The target is an HxlR-family transcriptional regulator from Streptomyces: MCGLDFDSEGRRLLDQLFDKWSLLVLEALCDRPRRFNELRQHLPAITPKSLTTCLRRLERNGVIERLVVSTDPVAIEYRITDLGRSLEAPLQAMLRWVVDHLEVVEAARSDYDERRTRSEQTRLAS

The starting design is a 63-residue minibinder: SKLTRKERVELYVEAWDFAEEVIEEAERRSGGSGSSSYFWFLRMSARMSIILGYLLLNRLQRQ

Modelled complex:
Amino acid sequence: MCGLDFDSEGRRLLDQLFDKWSLLVLEALCDRPRRFNELRQHLPAITPKSLTTCLRRLERNGVIERLVVSTDPVAIEYRITDLGRSLEAPLQAMLRWVVDHLEVVEAARSDYDERRTRSEQTRLAS
Amino acid sequence: SKLTRKERVELYVEAWDFAEEVIEEAERRSGGSGSSSYFWFLRMSARMSIILGYLLLNRLQRQ
């Protein structure tokens, strides 16, 4: 990332969004809202405390929202927001770069290998 | 052979825990003086690598 600077606030945000469970929770919410226990089933190694902490952090940063979908009995779902979905774009951009530039990179590698072989042949002939 | 979703999550969690253990040990050996930007960048770089690897593996398994 040429020309980008991170300050302490940017680093803090990255720390909060890119912790162990955040990606997995966001992935689990991409196709539909889910309740707490559904998320636990989707992430069987997570403890209730870790999931609660992760959900609160993601909500505070605006990447998910907590919805009261019923009040008798109380039912709560978590939903990924548009901001949360926007995190996919930078991650996909890296994968897209590889797909889009594979041929150019392979051509550069071939050119490098040809130059290195010629250089070795010249050195050995001397 | 294909990995199930559960297996991919397990690999992700294992990689994450391993990287944290290694970086914490390295930070401890530095006497805590390296708790600044260096270990933050190392930790975040490891996290990004693990995340991208997980996403790539998911994409390959769907094909």

The site is mostly helical. The target offers a nonpolar surface that includes Phe18, Leu23, Leu24, Leu91, Met94 and Leu95, along with charged residues such as Arg11, Asp15, Lys20 and Glu27. The binder's first helix lies across the target's Phe18 to Leu24 stretch and reaches its His42, while the second runs from target Arg11 past Phe18 to Glu27 and Leu95. All structures here are model-generated, and the effects on binding are predicted from them rather than measured.

The first trial makes p.Lys6Ala in the binder's first helix, where the lysine has no consistent contact with the target. The variant scores about level with the start, which remains the running best. Ala6 only grazes target Pro44, so neither side chain seems to contribute much.

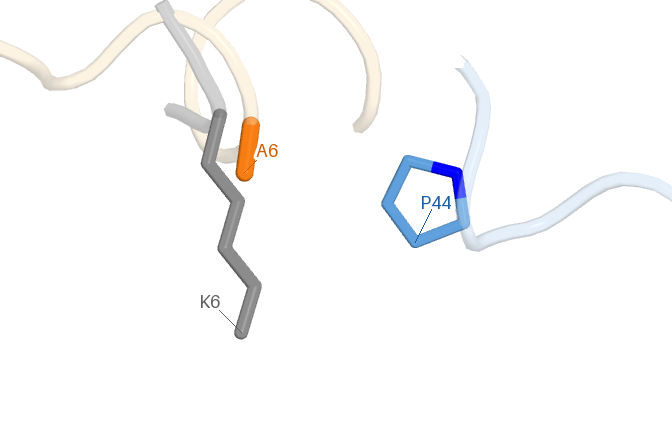
The p.Lys6Ala change near target Pro44, with the old side chain in gray, the new one in orange and the target in blue. Each close-up shows one of several predicted models, with close polar atoms joined by dashes; a bond that most other predictions lack is treated as absent in the text.

Next comes p.Tyr12Ser. This first-helix tyrosine rests against target Lys20 and Leu24 and hydrogen-bonds to the Lys20 backbone. Computed binding goes down. The variant cannot be placed reliably, so its contacts are unknown, but serine is probably too short to cover the surface under the ring.

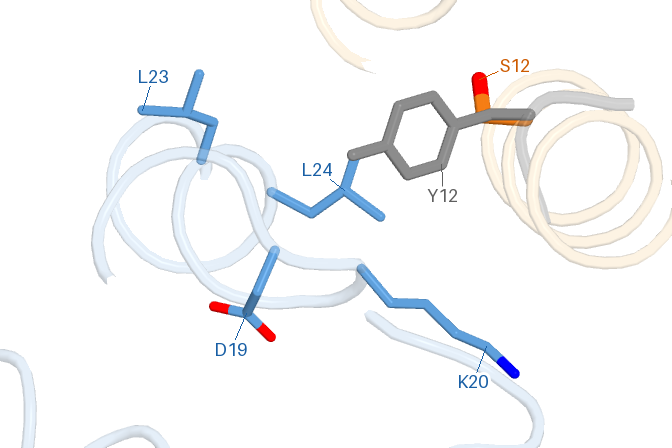
The p.Tyr12Ser change beside target Asp19, Lys20, Leu23 and Leu24.

The third trial pairs p.Phe41Tyr with p.Tyr54Glu in the second helix. Phe41 lies against target Arg11, while Tyr54 touches target Leu24 and Glu27 and hydrogen-bonds to the latter. The pair scores below the running best, with no dependable bound structure. A carboxylate beside target Glu27 could be repelled, although the effects of the two changes cannot be separated.

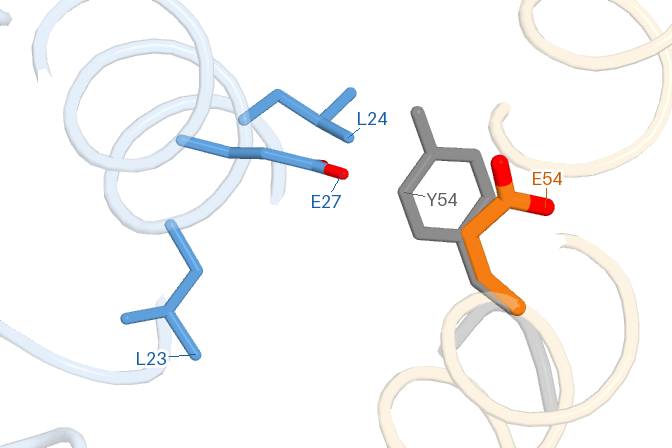
The p.Tyr54Glu change beside target Leu23, Leu24 and Glu27.

The fourth trial alters both helices with p.Trp16Tyr and p.Met48Leu. Trp16 covers target Phe18, Asp19 and Lys20, and Met48 also meets Phe18. This combination is computed to be favorable and becomes the running best. Tyr16 hydrogen-bonds to the backbone of target Phe18 and Lys20, and Leu48 touches target Phe18 and Met94. Binder Arg47 trades its hydrogen bond to the Phe18 backbone for packing on that residue. New polar anchoring, a better nonpolar fit or both could explain the gain.

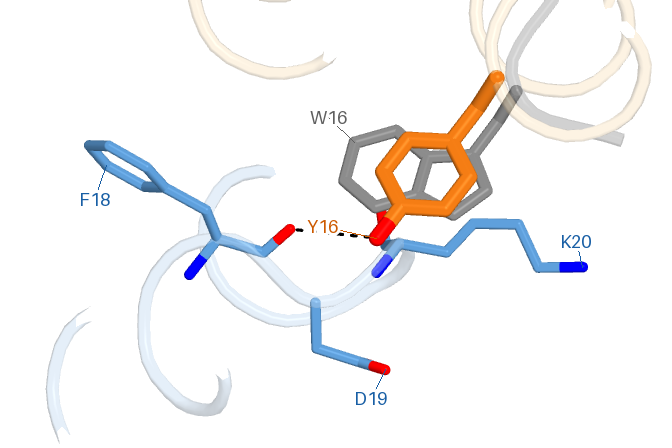
The p.Trp16Tyr change beside target Phe18, Asp19 and Lys20.

On this new background, p.Tyr12Glu replaces the ring lying on target Lys20 and Leu24. Computed binding drops sharply. Glu12 still touches Leu24 but loses both the packing and the hydrogen bond at Lys20, and binder Tyr16 loses its own bond to that backbone. A nearby lysine does not guarantee a salt bridge: here the charge seems to end up against nonpolar surface.

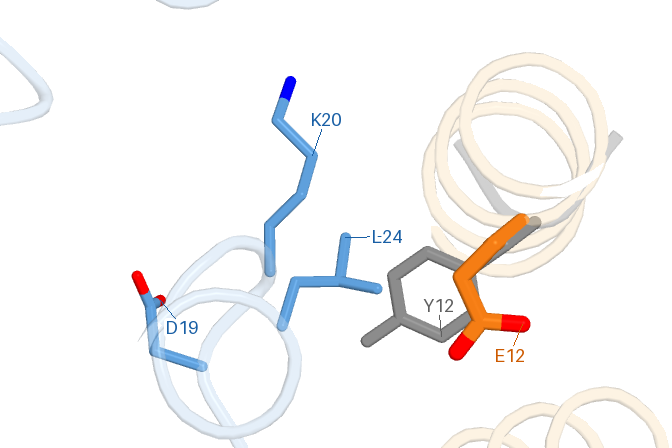
The p.Tyr12Glu change beside target Asp19, Lys20 and Leu24.

One position along, p.Val13Leu enlarges a side chain that touches target Trp21. The result is essentially a tie, and valine stays. Leu13 also reaches target Lys20 and Leu24, but binder Tyr12 stops packing against Lys20, which suggests that the neighbors merely redistribute the same surface.

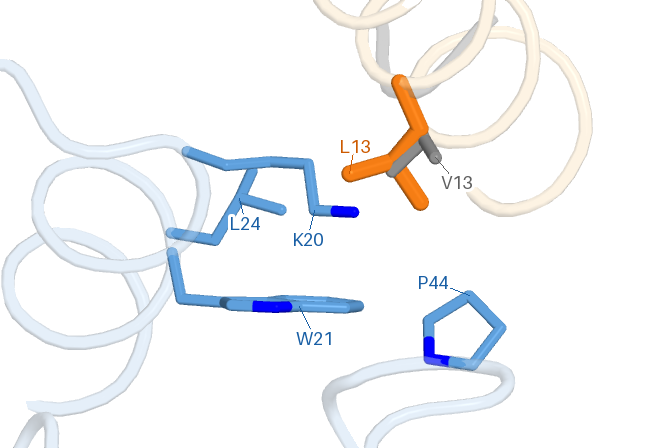
The p.Val13Leu change among target Lys20, Trp21, Leu24 and Pro44.

The seventh trial, p.Tyr16Asp, replaces the tyrosine bonded to the backbone of target Phe18 and Lys20. It scores far below the running best, and no trustworthy placement emerges. Aspartate lacks the ring's reach and the hydroxyl's ability to donate a hydrogen bond, and it may also be repelled by target Asp19.

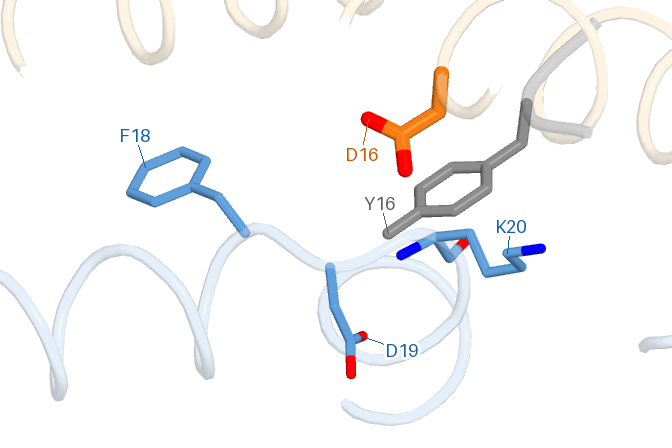
The p.Tyr16Asp change beside target Phe18, Asp19 and Lys20.

In the second helix, p.Leu52Glu changes a residue that sits against target Leu91, Met94 and Leu95. This is computed to be strongly unfavorable. Glu52 only brushes Leu95, and binder Leu55 loses contact with Leu91. The likely reason is that a carboxylate is costly to remove from water, and this nonpolar patch offers nothing in return.

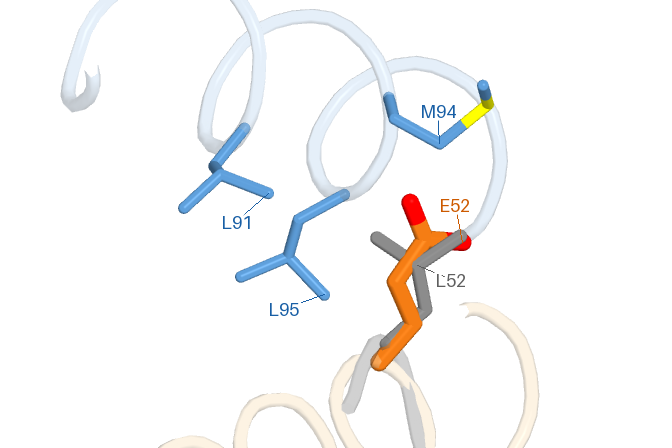
The p.Leu52Glu change facing target Leu91, Met94 and Leu95.

With p.Arg47Lys, one positive side chain replaces another in the second helix. The arginine currently hydrogen-bonds to the backbone of target Asp15 and leans on target Phe18. Computed binding goes down. Lys47 hardly reaches either residue, so arginine's length and flat guanidinium group probably matter beyond its charge.

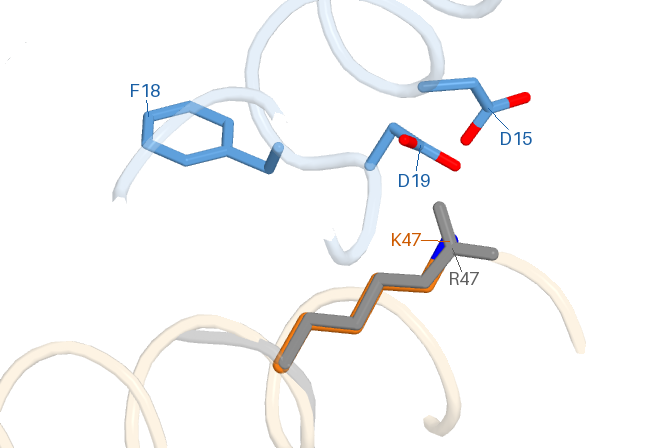
The p.Arg47Lys change near target Asp15, Phe18 and Asp19.

The tenth trial makes p.Ile51Phe a turn further along, where isoleucine contacts target Phe18, Leu23 and Leu91. It scores above the running best and is carried forward. Phe51 keeps Leu23 and Leu91 but not Phe18. Binder Leu55 shifts from target Leu91 to Leu95, and binder Arg5 gains a hydrogen bond to the target's Gln41 backbone, while binder Tyr16 and Asn58 lose bonds to target Phe18 and Glu27, respectively. The ring may fill the space better, but the contacts alone do not explain the gain.

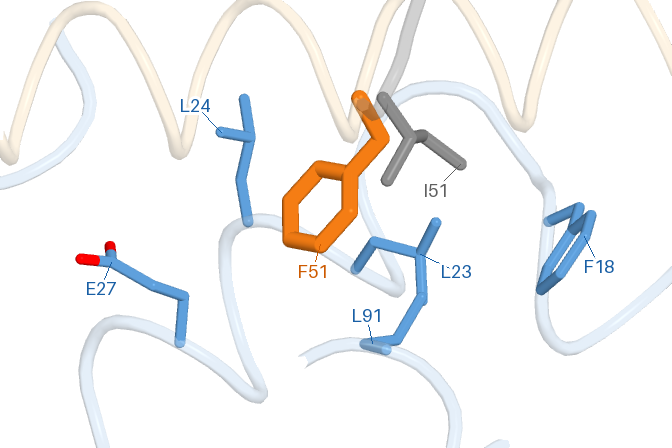
The p.Ile51Phe change among target Phe18, Leu23, Leu24, Glu27 and Leu91.

Back in the first helix, p.Asp17Pro replaces the aspartate that forms a salt bridge with target Lys20. Computed binding falls steeply, and the bound arrangement becomes uncertain. Proline removes the charge and lacks the backbone NH that a helix needs, so the damage may extend to the binder's own shape.

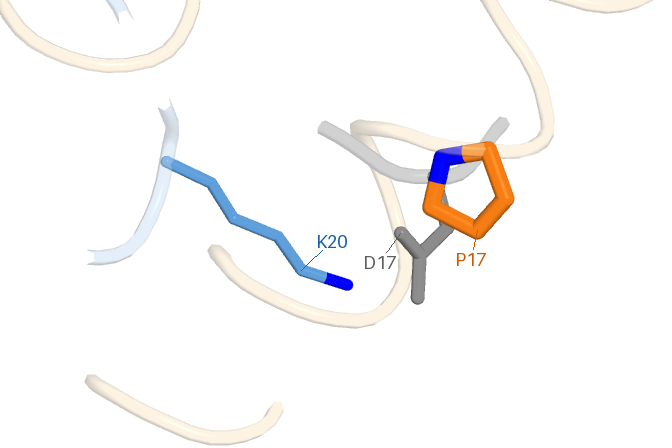
The p.Asp17Pro change beside target Lys20.

The twelfth trial, p.Tyr12Phe, removes the hydroxyl from the tyrosine that touches target Lys20 and Leu24 and bonds to the Lys20 backbone. Computed binding goes up, giving a new running best. Phe12 keeps that packing and adds target Leu23. Binder Tyr16 regains its bond to the target's Phe18 backbone, and binder Asp17 now packs against Lys20. Read alongside serine and glutamate, this suggests that the ring is what counts and the hydrogen bond is dispensable.

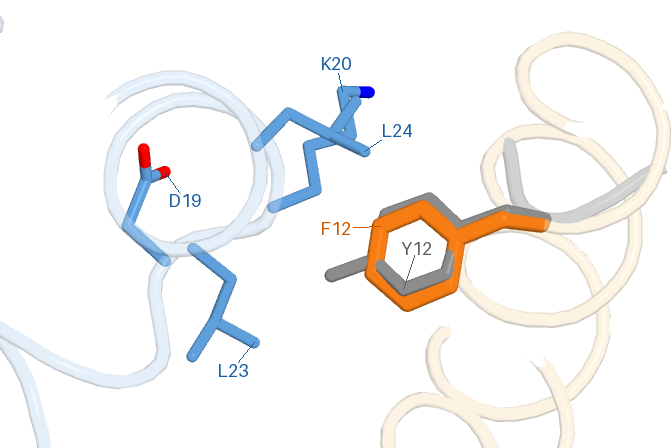
The p.Tyr12Phe change beside target Asp19, Lys20, Leu23 and Leu24.

Then p.Phe12Asn puts an amide where the ring meets target Lys20, Leu23 and Leu24. The variant scores far below the running best. Asn12 makes only glancing contact with Leu24, and binder Tyr16 and Arg47 lose bonds to the backbone of target Phe18 and Asp15, respectively. Again, a smaller polar residue seems unable to stand in for the ring.

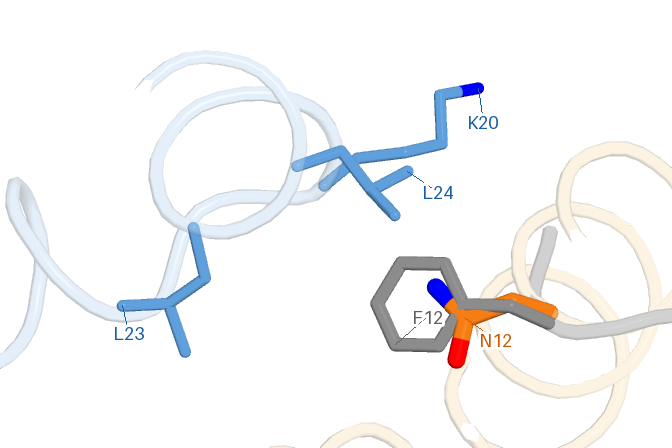
The p.Phe12Asn change beside target Lys20, Leu23 and Leu24.

The fourteenth trial makes p.Tyr54Met, where tyrosine lies on target Leu24 and Glu27 and hydrogen-bonds to the glutamate. The change is computed to be unfavorable. Met54 touches both residues without the hydrogen bond, and binder Arg47 loses its bond to the target's Asp15 backbone. Unlike at position 12, the hydroxyl may be useful here, though the ring is lost along with it.

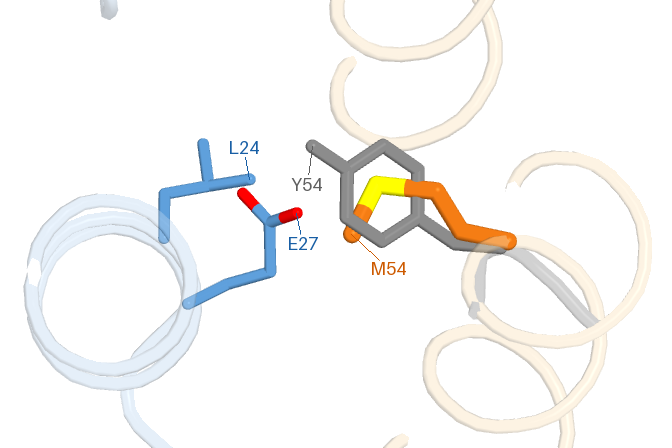
The p.Tyr54Met change beside target Leu24 and Glu27.

Next, p.Leu48Phe and p.Phe51Lys come together. Leu48 touches target Phe18, and Phe51 now touches target Leu23, Glu27 and Leu91. Computed binding goes down by a wide margin. Yet Phe48 adds target Leu91 and Met94, and Lys51 bonds to the target's Leu23 backbone and forms a salt bridge with its Glu88. Binder Met44 and Arg47 lose contacts with target Asp15. Crowding or a partly buried charge could outweigh the new interactions, but neither change is tested alone.

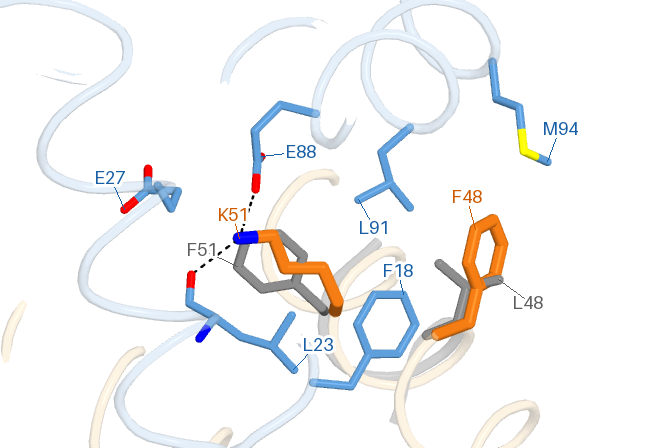
The p.Leu48Phe and p.Phe51Lys changes among target Phe18, Leu23, Glu27, Glu88, Leu91 and Met94.

The sixteenth trial combines p.Tyr16Trp with p.Leu48Gln. Tyr16 bonds to the backbone of target Phe18 and Lys20, and Leu48 rests on Phe18. Together they score below the running best. Trp16 spreads over target Phe18, Asp19, Lys20 and Leu23 without those bonds, Gln48 touches target Phe18 and Met94, and binder Phe12 loses target Leu23. The missing bonds and the amide on nonpolar surface are both plausible causes.

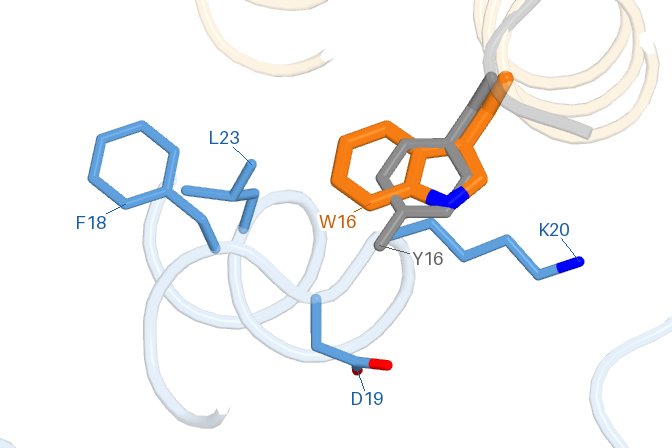
The p.Tyr16Trp change beside target Phe18, Asp19, Lys20 and Leu23.

The best design overall carries p.Tyr12Phe, p.Trp16Tyr, p.Met48Leu and p.Ile51Phe. It scores far above the start, and its interface is predicted with confidence.

Its sequence is: SKLTRKERVELFVEAYDFAEEVIEEAERRSGGSGSSSYFWFLRMSARLSIFLGYLLLNRLQRQ

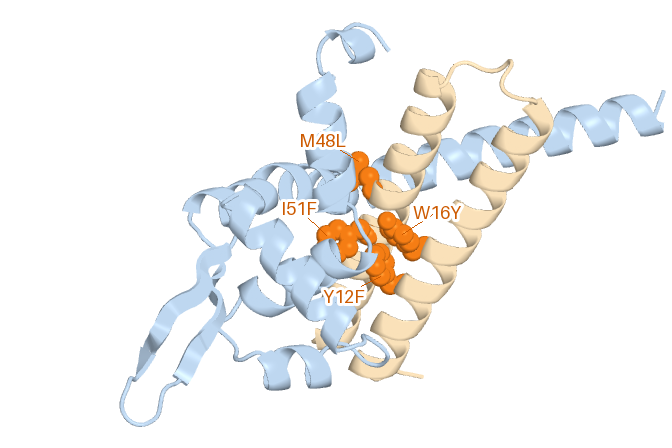
The final complex, with the target in pale blue, the binder in pale orange and the side chains that differ from the start as orange spheres.

Against this target, the predictions favor a nonpolar center supported by well-placed polar groups. On the binder's first helix, that means phenylalanine at 12 over target Lys20, Leu23 and Leu24, tyrosine at 16 reaching the target backbone, and aspartate at 17 paired with target Lys20. Positions 6 and 13 tolerate the substitutions tried.

On the second helix, the predictions favor leucine at 48, phenylalanine at 51 and leucine at 52 to cover the target's Phe18, Leu23, Leu91, Met94 and Leu95. Arginine at 47 bonds to the target backbone, and tyrosine at 54 to target Glu27. The gain from binder Tyr16 and Leu48 is established only for the pair. The predictions argue against smaller polar residues at 12 or 16, charges on the nonpolar patch and proline at 17, and they show that added contacts need not mean better computed binding.